User: The target is a CBS domain-containing protein from Actinomycetota.

Target sequence: MATLVRHVMTEEPKTLSASMSAADAAAMMANFDIGSILVVGDRNELAGIVTDRDIVIRVVAKRDDPLQVTLGDIATRLTVEVSPDTELADASKMMADHKVRRLPVTKNGDLVGIVSLGDVALALASKRTVGETLEEVSTSESTASRNDGPDQGTPDRVMASREGPPHA

Starting minibinder: SEEEEEEEEEMEEEIEDQKRKMKKLMKKRRRTLRKMRESGESSKKVRKVRNKFFKKHQKMQGKLLRLLRALREFRERLQ

Here is the predicted structure of the unmutated complex.
């Protein structure tokens, strides 16, 4: 049985408008314990993705004001997408061919999910090894810790004490 | 003080309530759009309903962000 994108994708991904600020994205990341947010335009068109690393590199490192920099200014454009019915192996190949680590998942013009290279790789390795369907990609303890990027805990004092460590 | 702790808890509760409302909206969006496509509604009509959900979600995100800012500022004032 072929594993499909919908079996491993994150449903209902968090989005923010391209007109919102980098500070808004950081607040959402902290509140929801996630490392990336999809960026959409005024008509719900997918404009790109922003990660906590993007904020560090494109805002903090440049010494720009996170309250003034918009997500449209710093988002990485996503130029390819897949359907929920795409086979996971094909999605993996698309990520490799287009040199992207994430693919938005759309159905009939709807953004319905996002799938990451890590999710694909783990699911394919698990299926190949055990011959199981995808029922719990992470047998890790309850939370999707790999995808949400739990962090080092205390972002409220981060800039005063150290450089931000690299994202995994 | 007890008054400040109580106010903070009320702000935190309002944030969590807003998050629950947004989750319910997205579940309702998913169900509504699925039913419309299953019953053969035109793509134009589906897009119109999708845009309506999108606009409502954007407004709720704005409120959530304002609540998060208010809590942060409250905590900073206590410092």
């Amino acid at each position: 049985m072929a594993t499909l994108v919908r079996h491993v994708m994150t449903e209902e991904p968090k989005t923010l408008s391209a007109s919102m600020s980098a500070a808004d994205a950081a607040a959402m990341m902290a509140n929801f314990d996630i490392g990336s947010i999809l960026v959409v335009g005024d008509r719900n068109e997918l404009a790109g993705i922003v990660t906590d690393r993007d904020i560090v590199i494109r805002v903090v490192a440049k010494r720009d004001d996170p309250l003034q920099v918009t997500l449209g200014d710093i988002a990485t454009r996503l130029t390819v997408e897949v359907s929920p019915d795409t086979e996971l192996a094909d999605a993996s190949k698309m990520m490799a061919d287009h040199k992207v680590r994430r693919l938005p998942v759309t159905k009939n013009g709807d953004l319905v999910g996002i799938v990451s290279l890590g999710d694909v790789a783990l699911a394919l390795a698990s299926k190949r090894t055990v011959g199981e369907t995808l029922e719990e990609v992470s047998t890790s303890e309850s939370t999707a810790s790999r995808n949400d990027g739990p962090d080092q805990g205390t972002p409220d004092r981060v800039m005063a004490s150290r450089e931000g460590p690299p994202h995994a | 003080s007890e008054e400040e702790e109580e106010e903070e808890e009320e702000m935190e509760e309002e944030i969590e309530d807003q998050k629950r409302k947004m989750k319910k909206l997205m579940k309702k969006r998913r169900r509504t759009l699925r039913k419309m496509r299953e019953s053969g509604e035109s793509s134009k009509k589906v897009r119109k309903v999708r845009n309506k959900f999108f606009k409502k979600h954007q407004k709720m995100q704005g409120k959530l962000l304002r609540l998060l800012r208010a809590l942060r500022e409250f905590r900073e004032r206590l410092q």

Model: All structures and effects on binding here are a model's predictions, presumably reasonable guesses but not measurements.

User: What does Arg50→Ile do in the binder's second helix?

Model: It underperforms the starting design in silico. Arg50 only grazes the target's Asp110, yet the variant has no reliable pose. Losing a positive charge near that acid may be the cost.

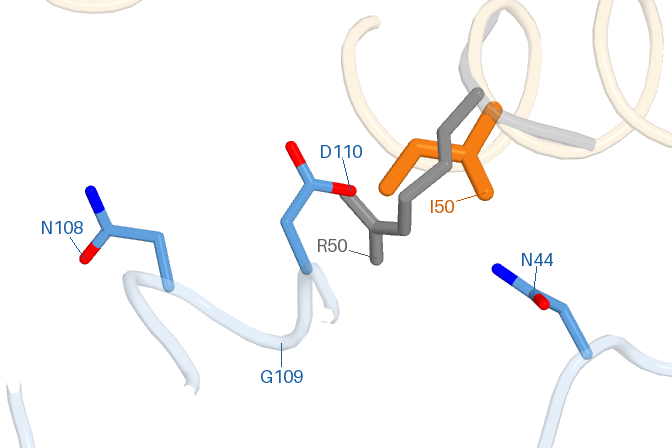
Arg50→Ile overlaid on the earlier pose near target Asn44 and Asp110, with the old side chain gray, the new one orange and target residues blue. In every panel, a dashed line is a polar contact in that particular model; a bond that most other predictions lack is treated as absent in the text.

User: How about Met26→Gln/Gln61→Asp/Leu68→Thr?

Model: This is expected to be a much weaker binder. In the incumbent, Met26 rests against the target's Glu12, Gln61 hydrogen-bonds to its Thr15 backbone, and Leu68 meets its Asn31. The variant cannot be placed with confidence, and any of these edits could be responsible.

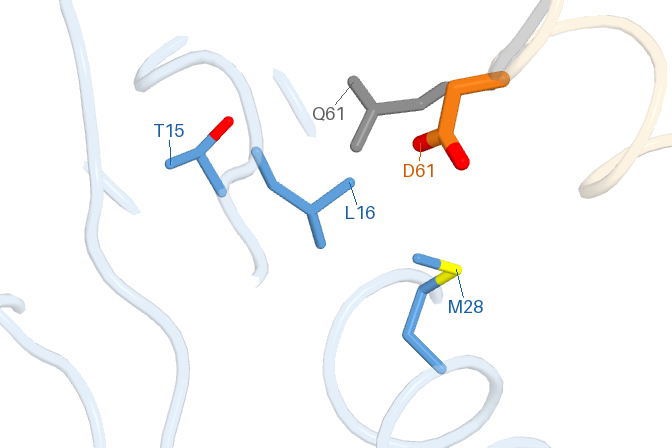
Gln61→Asp overlaid on the earlier pose, with target Thr15, Leu16 and Met28.

User: And Gln58→Leu/Gln61→Ser/Leu68→Ala?

Model: It underperforms badly in silico, with no settled pose. Gln58 only brushes the target's Ser17. Serine and alanine may be too short to reach the target's Thr15 and Asn31, though neither edit is isolated.

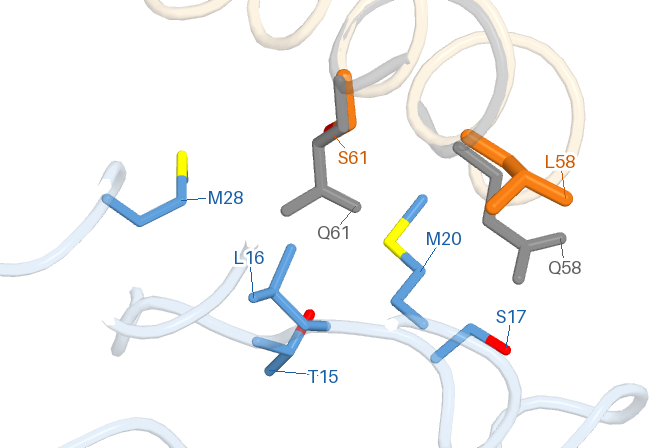
Gln61→Ser and Gln58→Leu overlaid on the earlier pose, with target Thr15, Ser17 and Met28.

User: What comes of Arg29→Asn/Arg37→Lys/Gln58→His?

Model: A weaker binder is expected, and its placement is uncertain. Arg37 and Gln58 make little contact, whereas Arg29 forms a salt bridge with the target's Glu12. Neutral asparagine cannot do that, making it the likeliest suspect.

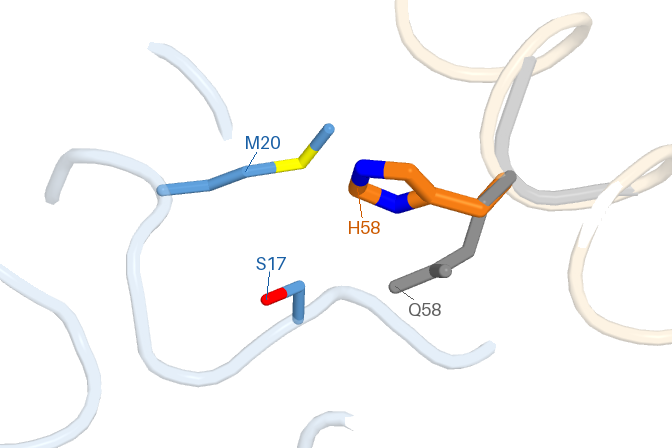
Gln58→His overlaid on the earlier pose, with target Ser17 and Met20.

User: Next is Lys19→Glu/Leu64→Tyr/Arg69→Lys.

Model: The variant underperforms in silico. Before, Lys19 lies against the target's Asn31, Leu64 against its Phe32, and Arg69 pairs with its Asp24. No dependable pose remains to show whether the charge reversal, the hydroxyl-bearing ring or the shorter base is at fault.

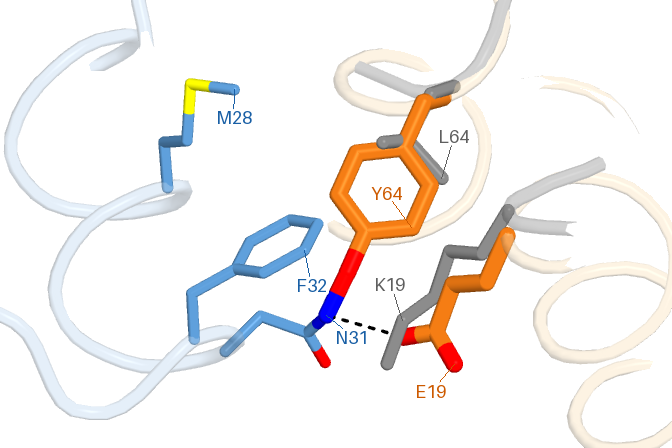
Leu64→Tyr and Lys19→Glu, with target Met28, Asn31 and Phe32.

User: What about Leu33→Gln/Leu65→Val/Arg69→Ala?

Model: Binding is expected to be weaker, and the pose is unresolved. Leu33 has no consistent contact, but Leu65 covers the target's Met20, Asp24 and Met28. Valine offers less nonpolar surface and alanine gives up Arg69's salt bridge, so either loss could matter.

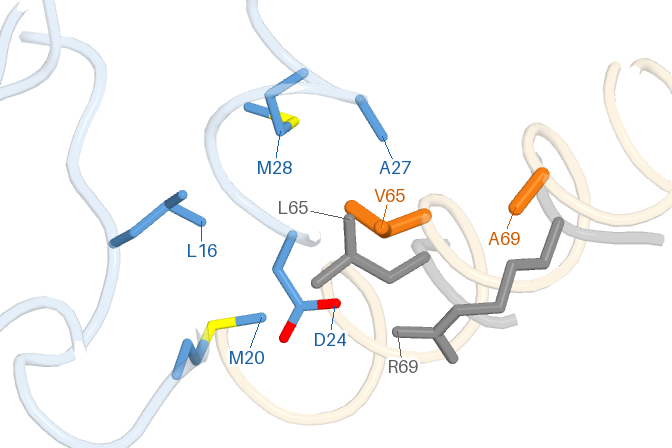
Leu65→Val and Arg69→Ala, with target Met20, Asp24 and Met28.

User: How does Leu64→Phe fare?

Model: It outperforms the starting design in silico and becomes the incumbent. Leucine touches only the target's Phe32, while phenylalanine also reaches Met28 and Asn31. The broad ring seems to fill this largely hydrophobic patch better, even though the binder's Leu68 loses contact with Asn31.

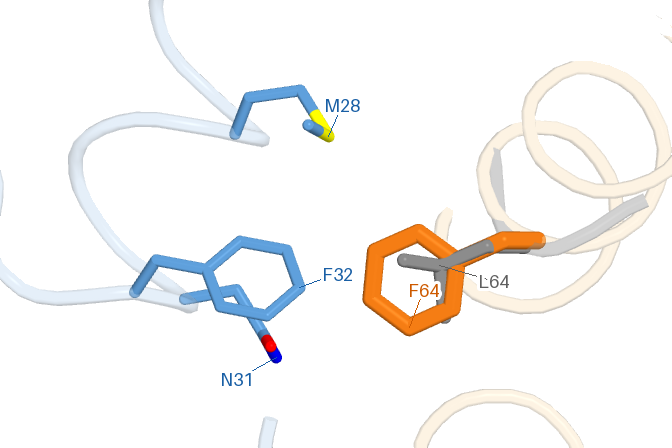
Leu64→Phe, with target Met28, Asn31 and Phe32.

User: On that background, what does Arg20→Gln/Arg47→Lys/Phe54→Arg do?

Model: It is expected to be a stronger binder, so all three edits carry forward. Binder position 20 stays clear of the target. Lys47 makes a salt bridge with the target's Asp110 that Arg47 lacks. Phe54 lies on the target's Val40, Asp42 and Asn44, whereas Arg54 just skims Asn44.

The pose also shifts. The binder's Met22 and Lys23 reach the target's Phe32, and Gln61 reaches its Met28, while Lys19 loses a hydrogen bond to its Asn31 and Leu65 leaves its Met20. No single edit can take the credit.

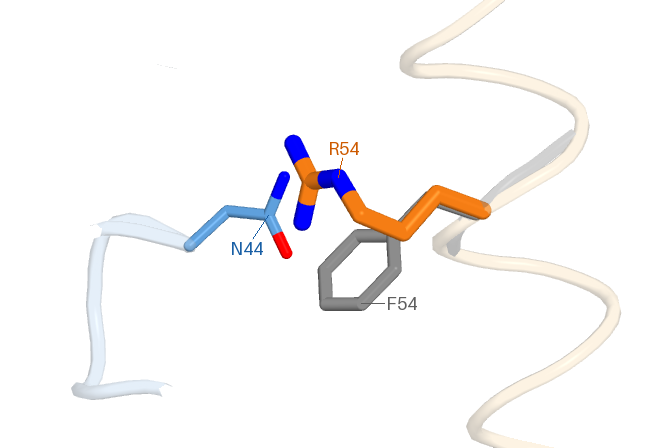
Phe54→Arg beside target Asn44, with the old binder overlaid on the new pose.

User: And Met26→His in the first helix?

Model: This outperforms the incumbent in silico and replaces it. Methionine by now hardly meets the target's Glu12, but histidine sits against it and hydrogen-bonds to its backbone. The binder's Arg30 also gains a bond to the target's Glu11 backbone, and Arg34 a salt bridge to that residue. A polar ring apparently suits this acidic loop.

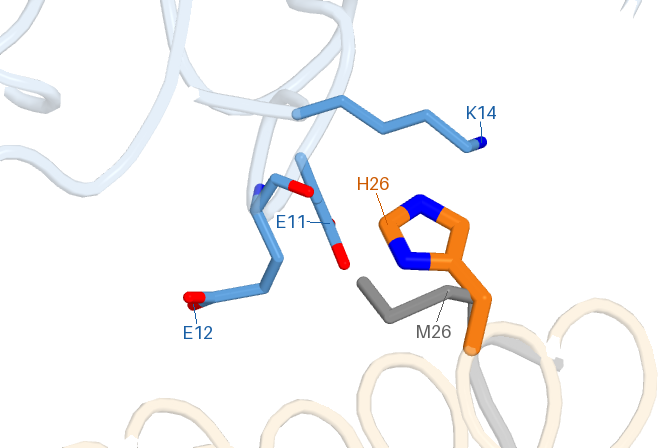
Met26→His, with target Glu11, Glu12 and Lys14.

User: What happens with Ser43→Ala/Phe64→Lys/Arg72→Met?

Model: Far weaker binding is expected, with no trustworthy pose. Ser43 is at the fringe of the target's Lys107 and Asn108, and Arg72 at the fringe of its Leu67. Replacing Phe64 puts a charge by the target's Met28 and Phe32, a plausible cause, though the other edits may contribute.

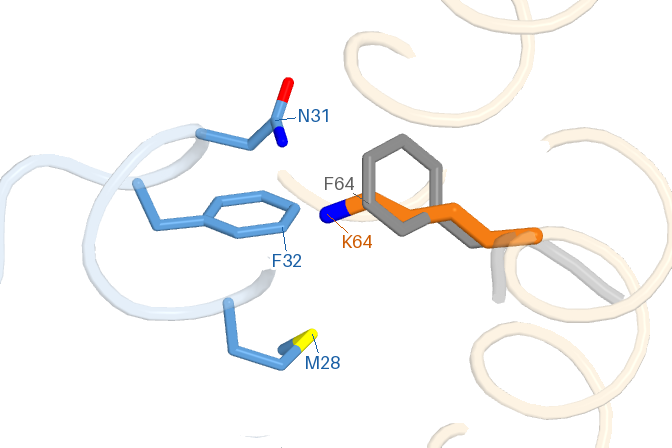
Phe64→Lys overlaid on the earlier pose, with target Met28, Asn31 and Phe32.

User: What about the binder's Arg31→Lys?

Model: It performs about level with the incumbent in silico and is not kept. Neither side chain engages the target steadily, and the charge is preserved. The binder's Arg50 slips off the target's Val112 at no evident cost.

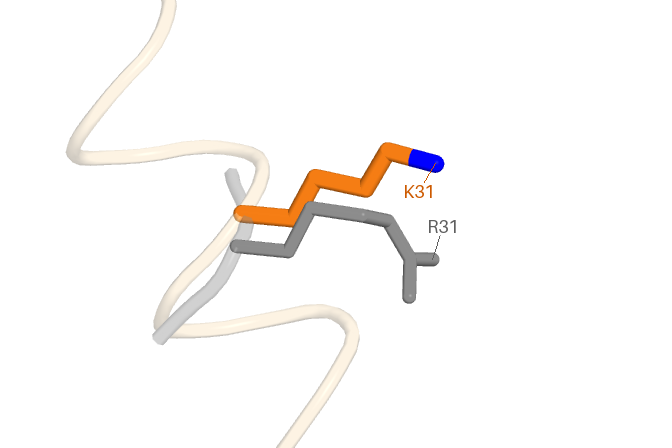
Arg31→Lys, with no target residue close enough to draw.

User: How does Phe64→Leu do?

Model: It underperforms by a wide margin in silico. The ring's contacts with the target's Met28, Asn31 and Phe32 give way to an uncertain pose. The starting design docks with leucine here, so the shifted arrangement may depend more on the larger side chain.

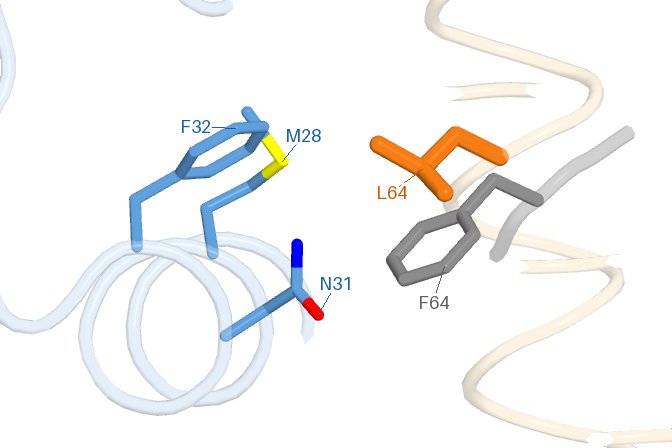
Phe64→Leu, with target Met28, Asn31 and Phe32.

User: And Phe64→Tyr?

Model: That is expected to be a much weaker binder, without a convincing pose. Tyrosine adds only a hydroxyl, which suggests that the patch around the target's Met28 and Phe32 lacks either room or a hydrogen-bonding partner for it.

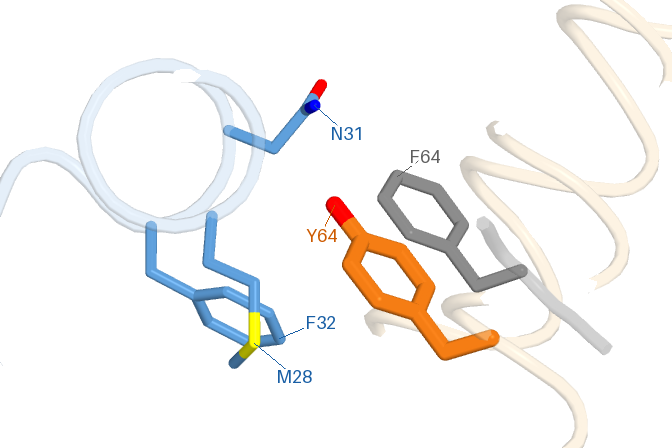
Phe64→Tyr, with target Met28, Asn31 and Phe32.

User: What does Arg72→Leu do?

Model: In silico it underperforms sharply, and no clear pose emerges. Arg72 makes only glancing contact with the target's Leu67, so the contacts don't explain the drop.

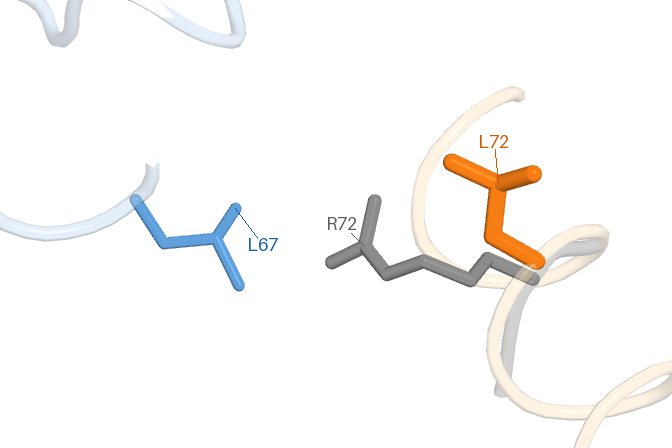
Arg72→Leu overlaid on the earlier pose, with target Leu67.

User: How about Lys23→Arg/Lys47→Gln/Leu65→Lys?

Model: The expectation is a far weaker binder, with no reliable placement. In the incumbent, Lys23 leans on the target's Phe32, Lys47 on its Asp110, and Leu65 on its Asp24 and Met28. Removing a charge beside Asp110 or adding one beside Met28 could hurt, but this round cannot separate the edits.

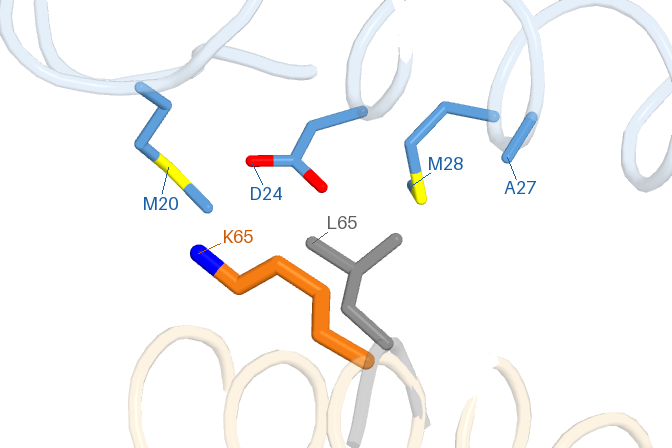
Leu65→Lys overlaid on the earlier pose, with target Met20, Asp24 and Met28.

User: And Ser43→Asp/Gln61→Asn?

Model: The pair outperforms the incumbent in silico and is kept. Where serine is barely in reach of the target's Lys107, aspartate forms a salt bridge with it. Asn61 still touches the target's Met28 but gives up glutamine's Thr15 backbone bond and Leu16 contact.

Elsewhere, the binder's Arg30 and Arg54 gain hydrogen bonds to the backbones of target Glu12 and Asp42, respectively. His26 now rests on the target's Lys14 instead of Glu12, keeping its backbone bond. The new charge pair is an appealing explanation, but neither edit is tested alone.

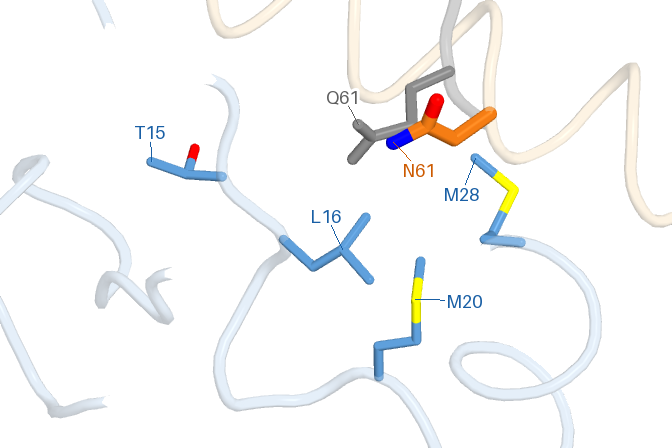
Gln61→Asn, with target Thr15, Leu16 and Met28.

User: Which design is best overall, and what does this target want?

Model: The best carries Arg20→Gln/Met26→His/Ser43→Asp/Arg47→Lys/Phe54→Arg/Gln61→Asn/Leu64→Phe. It has a confidently predicted interface and is expected to be a far stronger binder than the start.

Final sequence: SEEEEEEEEEMEEEIEDQKQKMKKLHKKRRRTLRKMRESGESDKKVKKVRNKFRKKHQKMNGKFLRLLRALREFRERLQ

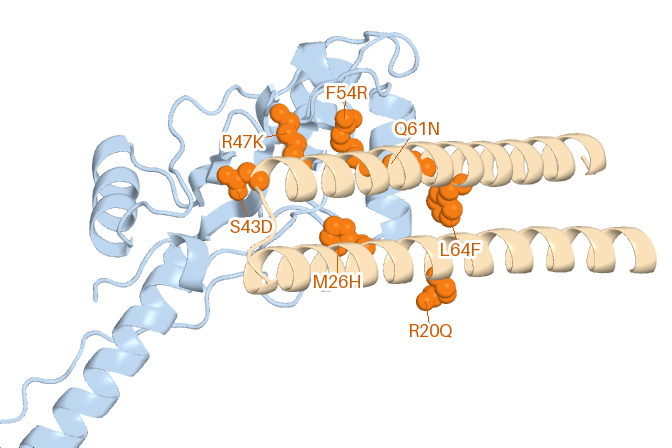
The final complex, with the target pale blue, the binder pale orange and side chains that differ from the start as orange spheres.

The predictions favor nonpolar cover for the target's helical patch at Met28, Asn31 and Phe32. Phenylalanine at binder position 64 has the firmest support. The binder's Lys19, Met22, Lys23, Asn61, Leu65 and Leu68 lie around it on the same helical surface of the target.

They also favor polar and positive side chains facing the target's acidic loops. At its Glu11 and Glu12, the binder's His26 supplies a backbone hydrogen bond, joined by Arg29, Arg30, Arg34 and Arg37. Arg50 bridges the target's Glu12 and Asp110, Lys47 touches Asp110, and Arg54 bonds to the Asp42 backbone. Opposite the target's Lys107, an acid fits at binder position 43. The evidence for positions 43, 47, 54 and 61 comes only from combined edits.

In the binder, the predictions argue against leucine or tyrosine in place of Phe64, and against swapping Arg50 or Arg72 for a branched hydrophobic residue, however marginal their contacts can look. Less certainly, they discourage lysine at 64 or 65, smaller side chains at 65 or 68, and losing the charge at 29 or 47.